Side-chain edits in a minibinder against a carboxypeptidase regulatory-like domain

A loop tyrosine, followed by a proline, an arginine and another proline, is the most distinctive residue of the site considered here. The target is a carboxypeptidase regulatory-like domain-containing protein from Planctomycetia, and the binder is a 69-residue helical miniprotein.

Target: MLRHVAVASLLLSAVGCGSDVPFEYLRVQGRLTYEDGSVIPASGIRLQFVPVDAQPVDGAYPRPASADVDAQGNFKNVTSYKYGDGLIPGKHKVAIFYANDKDGKLLVPKEFTHAGTTSLVVDTADAPFEMKVPKP

Starting binder: EEEFEEEYEELYYIVNEAQDRLDKSELEELLEQIAELRERMEESGYSSDYLFRELEFLYSIVEHYLEYL

The predicted pose of the binder on its target:
Amino acid sequence: MLRHVAVASLLLSAVGCGSDVPFEYLRVQGRLTYEDGSVIPASGIRLQFVPVDAQPVDGAYPRPASADVDAQGNFKNVTSYKYGDGLIPGKHKVAIFYANDKDGKLLVPKEFTHAGTTSLVVDTADAPFEMKVPKP
Amino acid sequence: EEEFEEEYEELYYIVNEAQDRLDKSELEELLEQIAELRERMEESGYSSDYLFRELEFLYSIVEHYLEYL
Repeated sequence: MLRHVAVASLLLSAVGCGSDVPFEYLRVQGRLTYEDGSVIPASGIRLQFVPVDAQPVDGAYPRPASADVDAQGNFKNVTSYKYGDGLIPGKHKVAIFYANDKDGKLLVPKEFTHAGTTSLVVDTADAPFEMKVPKP
Repeated sequence: EEEFEEEYEELYYIVNEAQDRLDKSELEELLEQIAELRERMEESGYSSDYLFRELEFLYSIVEHYLEYL
């Protein structure tokens, strides 16, 4: 029970080398706004980047990446495995999490909130990203 | 309480290790475990937005892994 937490903590410190996965990451950043350039008025927006057509390397599969969007719509420190390491090269579908006002009203169209339905796609070659969504 | 945070950390560790060897039945079991933890948190009146958000995100990672299979 209590010992499970201790094991997880030890693993976090033991490797020290930062990555047990054989992926090369590209540091990227960008900005998310509405199409008119205005900021989406939600706090705590998190982006999920899901690799398109990613192949396993040495038996490991690339994991989805995340980034927190700040109050100006910017995001830095896109993270796949270790904080700020970026994205594997190529195209990624982008899902938008937590784009709700304080009453729970969704502030982006619903299709952008799931990797399976989103039409947002970015390519690491086009970083820094300028992502725009319609108002809901 | 702190029990939910410890359960989340254990699930996070397991999901983090799963990328090295994807197994469909294990991943489906993980989805169920994440959903059950969220449900227990809701039933107990647990109010931390942080942990609910982390569970939602962890769930989506497991869903992504299942798409490879």

All structures and changes in binding described here are predictions, not measurements. Each mutant is compared with the parent, the best design up to that point. Edits always refer to the binder.

Mutant 1. L69Q, at the binder's C-terminus, is predicted to bind better. The starting design has no reliable pose, and the new glutamine makes no consistent contact with the target, so contacts do not account for the gain. This mutant becomes the parent.

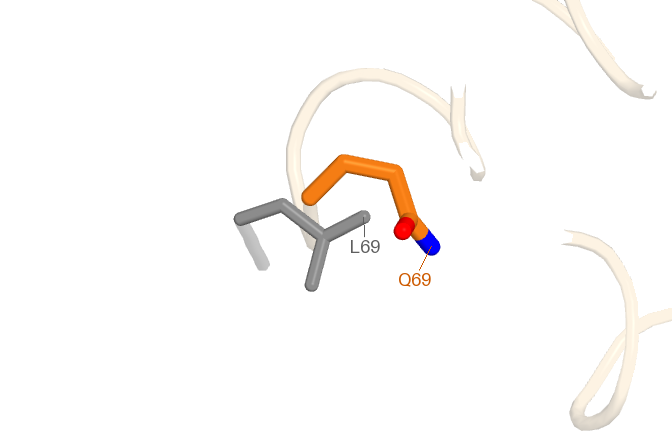
L69Q, with no target residue near enough to draw; close-ups show the old side chain in gray, the new in orange and target residues in blue. The close-ups each come from a single predicted structure, whose polar contacts are dashed; the text follows the consensus of the predictions, so the two can differ.

Mutant 2. N16G, in helix 1, ranks worse. The parent's asparagine hydrogen-bonds to target R63, with a backbone bond as well, whereas the mutant cannot be placed with confidence. Glycine removes a polar partner for the arginine and may also loosen the helix.

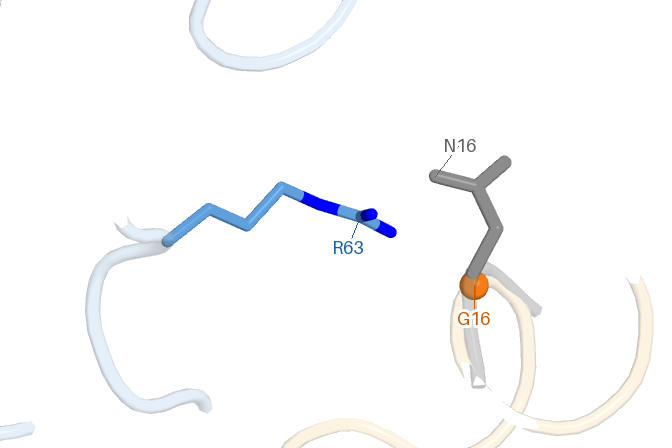
N16G laid onto the parent's pose, beside target R63.

Mutant 3. F57K and I61L, both in helix 3, together give a large predicted loss. In the parent, F57 lies against target R46, Q48, S66 and F97, while I61 only grazes Q48. The mutant has no reliable pose. Replacing a well-packed ring with a positive charge near R46 is the likelier cause, although the edits are not separated.

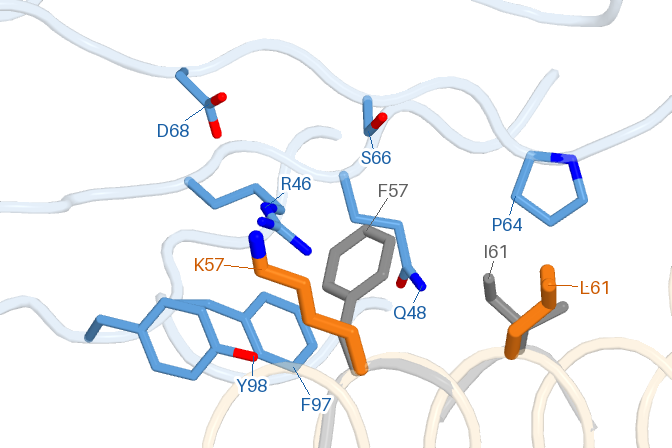
F57K and I61L laid onto the parent's pose, near target R46, Q48, P64, S66 and F97.

Mutant 4. N16D, in helix 1, is predicted to boost binding. The backbone hydrogen bond to target R63 remains, and the asparagine's other bond becomes a salt bridge. Aspartate has nearly the same shape, so the gain probably comes from complementing the arginine's charge. The edit is carried forward.

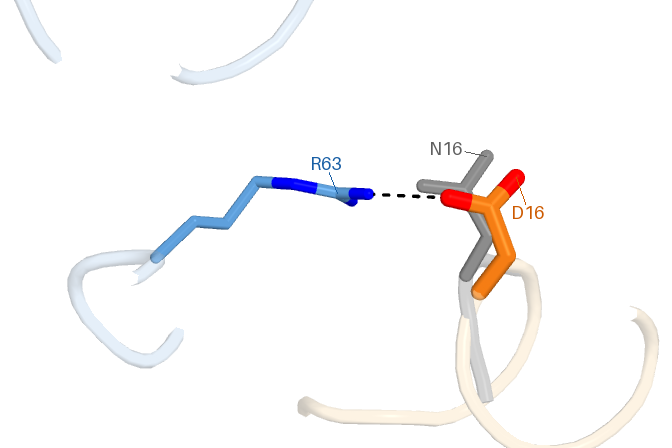
N16D beside target R63.

Mutant 5. L22Y, in the loop after helix 1, and R53I, in helix 3, together rank better. Where leucine brushed target Y61, Y22 makes a backbone hydrogen bond to it. I53 gives up the arginine's backbone bond to target Y98 but packs against both F97 and Y98, an aromatic pair suited to a nonpolar side chain. Binder Q19 gains hydrogen bonds and packing with target Y61, while binder S60 loses its packing against F97. Neither edit can be credited alone, and both enter the parent.

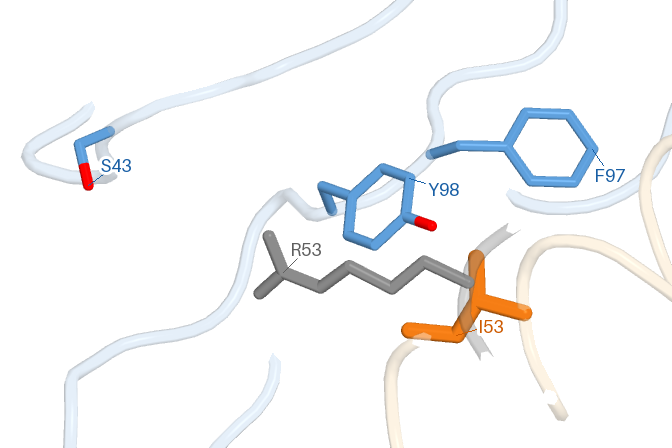
R53I with target S43, F97 and Y98.

Mutant 6. D20V, in the loop after helix 1, is predicted to bind more weakly. Aspartate rests against target A60, but valine makes only glancing contact with target V21, G59 and A60. Binder Q19 also loses its hydrogen bond to target R63, suggesting that the aspartate helps position this stretch of chain.

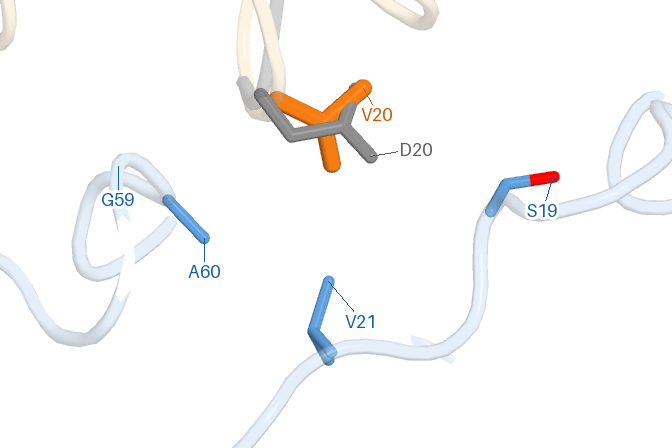
D20V, with the parent laid onto the new pose, near target V21, G59 and A60.

Mutant 7. H64Y, in helix 3, leaves predicted binding about the same. Both rings pack against target V50, P51 and P64 and hydrogen-bond to the P62 backbone, and tyrosine adds packing with A54 and P62. Binder D20 gains a salt bridge to target R63, and binder Y22 and E54 gain packing, but binder Q19 loses its contacts with target Y61. These changes may cancel. The parent retains histidine.

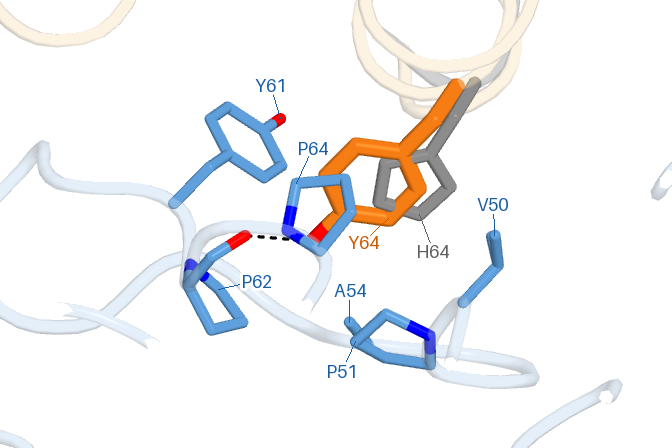
H64Y among target V50, P51, A54, P62 and P64.

Mutant 8. Y68A, near the end of helix 3, is predicted to bind far worse. The tyrosine packs against target P56, Y61 and P62 and hydrogen-bonds to the backbone of target A54. With alanine, no dependable pose is found. Proline rings make good partners for aromatic faces, and a methyl group probably cannot cover this surface.

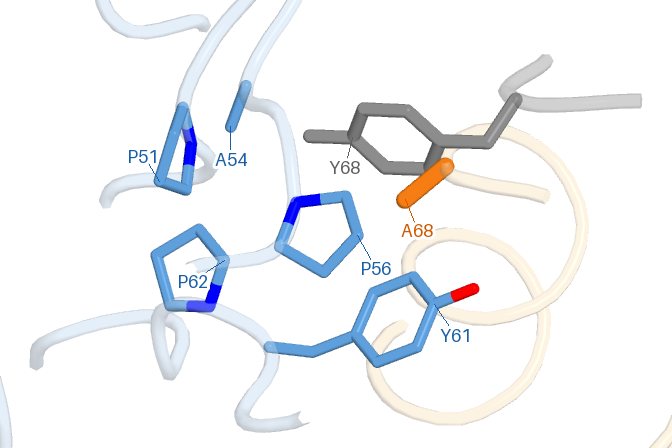
Y68A with target A54, P56, Y61 and P62.

Mutant 9. S60G, in helix 3, gives a predicted loss. The serine's hydrogen bond to target Q48 disappears, leaving faint contact with Q48 and A115. Binder Y22 gains packing against target Y61, but binder Q19 loses its hold on that residue. The missing hydroxyl and a more flexible helix could both contribute.

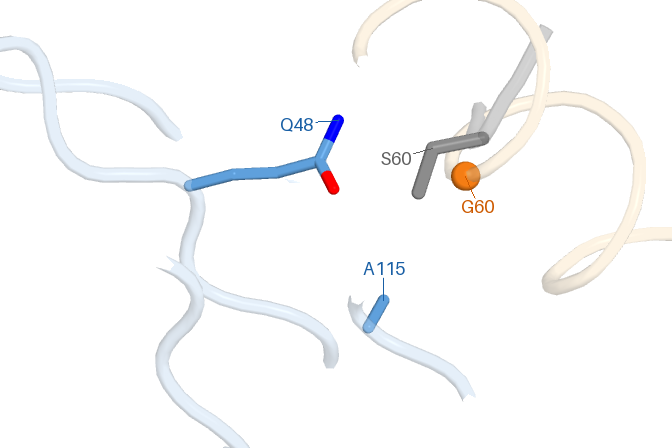
S60G near target Q48 and A115.

Mutant 10. D20G, in the loop after helix 1, ranks far worse. Packing against target A60 gives way to a slight touch on target Y61. Binder Q19 loses its packing and one hydrogen bond with Y61, along with its bond to target R63. As with valine, removing the aspartate appears to unsettle its neighbor.

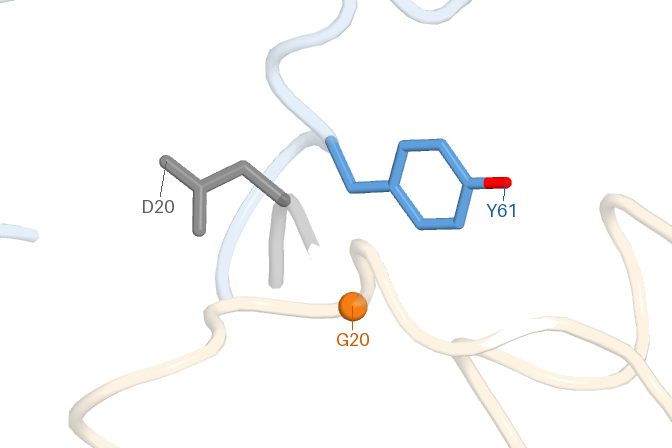
D20G, with the parent laid onto the new pose, beside target Y61.

Mutant 11. F57Q, in helix 3, is predicted to diminish binding. Glutamine keeps the backbone hydrogen bond to target Q48 and the packing against F97, and adds a hydrogen bond to R46. It no longer packs against R46, Q48 or S66. One polar bond apparently does not replace the ring's broad coverage of these strands.

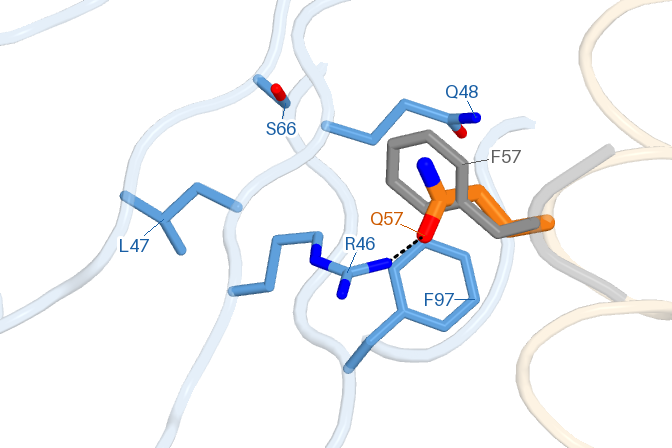
F57Q over target R46, Q48, S66 and F97.

Mutant 12. Y65W, in helix 3, produces a large predicted loss. The tyrosine sits against target Y61 and P64, whereas the tryptophan mutant has no trustworthy pose. Being aromatic is evidently not enough: the larger indole may not fit, or the hydroxyl may matter.

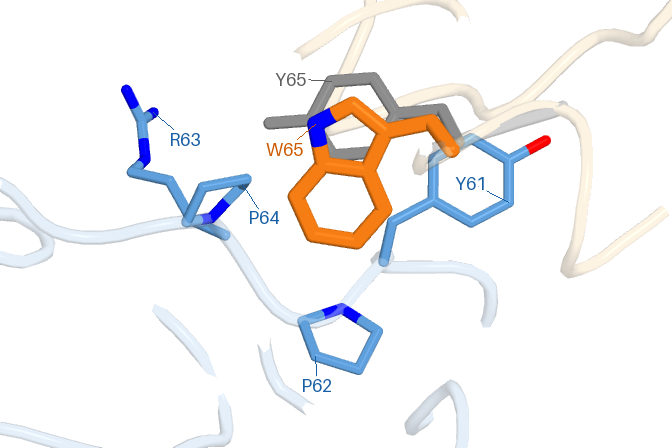
Y65W laid onto the parent's pose, beside target Y61, P62, R63 and P64.

Mutant 13. E54D, in helix 3, is predicted to bind much more weakly. Aspartate retains the hydrogen bond to target Y98 but loses the salt bridge to R46, and binder Y50 loses its backbone bond to Y98. The charge is unchanged, so the side chain is probably too short to reach the arginine.

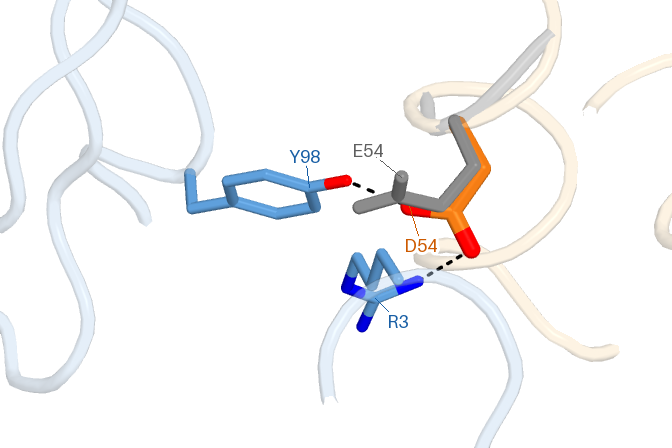
E54D, with the parent laid onto the new pose, near target R3 and Y98.

Mutant 14. D20G, in the loop, combined with I61Y, in helix 3, ranks far worse. G20 again trades packing on target A60 for a graze of target Y61. The new binder tyrosine keeps the isoleucine's contact with target P64 and adds a hydrogen bond to R63, while binder Q19 loses its contacts with target Y61. D20G alone gives a large predicted loss, so all that can be said of I61Y is that it does not rescue it.

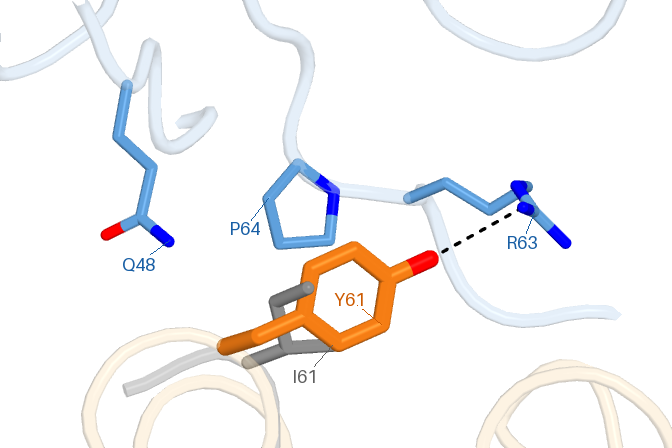
I61Y with target Q48, R63 and P64.

Mutant 15. I53F, in helix 3, is predicted to diminish binding sharply. Isoleucine packs against target F97 and Y98, but phenylalanine contacts only Y98. Binder R21 gains packing against target G59 without making up the difference. A compact, branched side chain seems to fit the aromatic pair better than another ring.

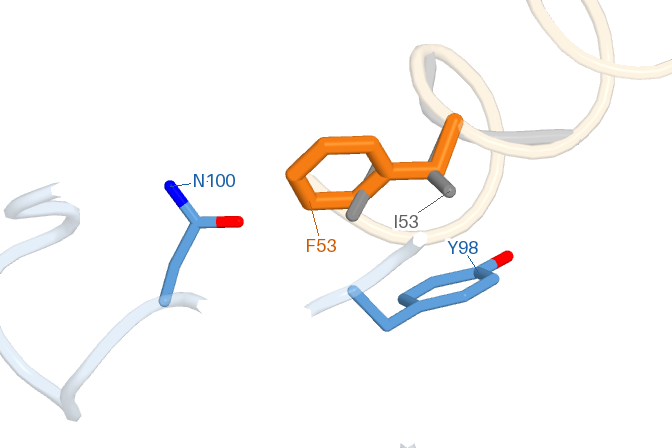
I53F, with the parent laid onto the new pose, near target Y98 and N100.

Mutant 16. I61Y and H64Y, both in helix 3, are together predicted to bind far worse. Both tyrosines keep the earlier contacts, and binder Y64 adds packing against target P62, but the pose shifts. Binder Y68 gains contacts with target A54 and Y61, while binder Q19 loses its own with Y61. Since H64Y alone is neutral, the cause is probably bulk at binder position 61, alone or combined with the second ring.

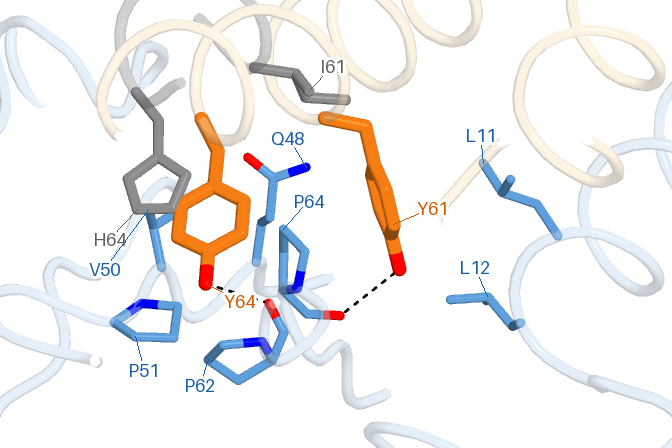
I61Y and H64Y near target Q48, V50, P51, P62 and P64.

Mutant 17. E54R, in helix 3, gives a large predicted loss. Glutamate forms a salt bridge with target R46 and a hydrogen bond with Y98, and the arginine mutant cannot be positioned reliably. Repulsion from R46 is a plausible cause. Together with E54D, this suggests that both charge and reach matter.

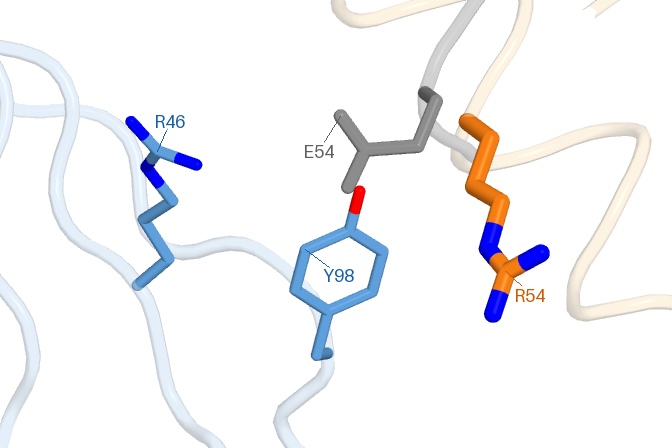
E54R with target R46 and Y98.

Mutant 18. Q19G, at the end of helix 1, is predicted to bind much more tightly. The glutamine's packing and side-chain hydrogen bonds with target Y61 and R63 vanish, but the backbone-to-backbone bond with Y61 survives, and binder D20 gains a salt bridge to R63. That bridge also appears in mutant 7 without a gain, so it is unlikely to be the whole explanation. Glycine may relieve crowding or ease the turn out of the helix. The edit is kept.

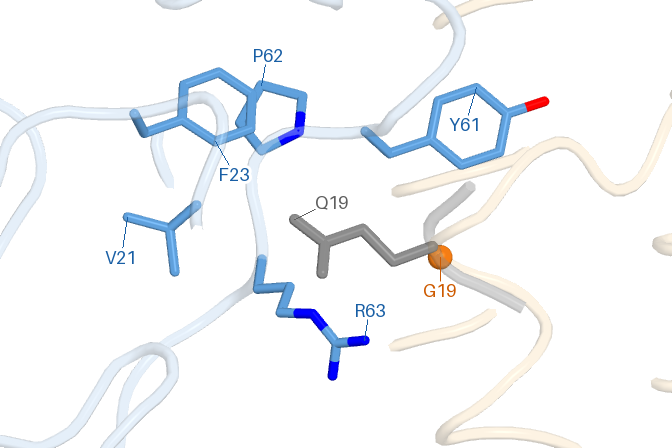
Q19G near target Y61, P62 and R63.

Mutant 18 is the best design overall. It carries N16D, Q19G, L22Y, R53I and L69Q, ranks far better than the starting binder, and has a confidently predicted interface.

Final binder: EEEFEEEYEELYYIVDEAGDRYDKSELEELLEQIAELRERMEESGYSSDYLFIELEFLYSIVEHYLEYQ

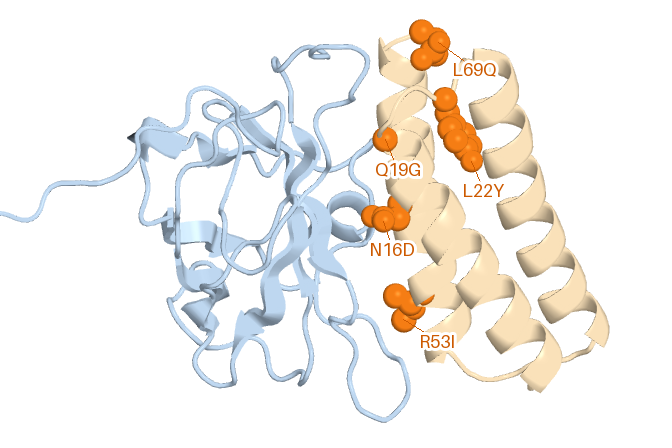
The final complex, with the target in pale blue, the binder in pale orange and side chains that differ from the start as orange spheres.

Along the target's G59–P64 loop, the predictions favor acidic partners for R63, supplied by binder D16 and D20, and backbone hydrogen bonds from binder G19, R21 and Y22. Glycine suits binder position 19, but not 16, 20 or 60. Target Y61 and the nearby prolines favor the rings of binder H64, Y65 and Y68, with tyrosine also tolerated at 64.

Across the target's strands and Y98, the predictions favor phenylalanine at binder position 57, a small hydrogen-bonding serine at 60 facing Q48, a full-length glutamate at 54 reaching R46, and isoleucine at 53 against F97 and Y98. They disfavor a shorter acid or a positive charge at 54, a polar replacement at 57, valine at 20, loss of the ring at 68, and extra bulk at 53, 65 and probably 61.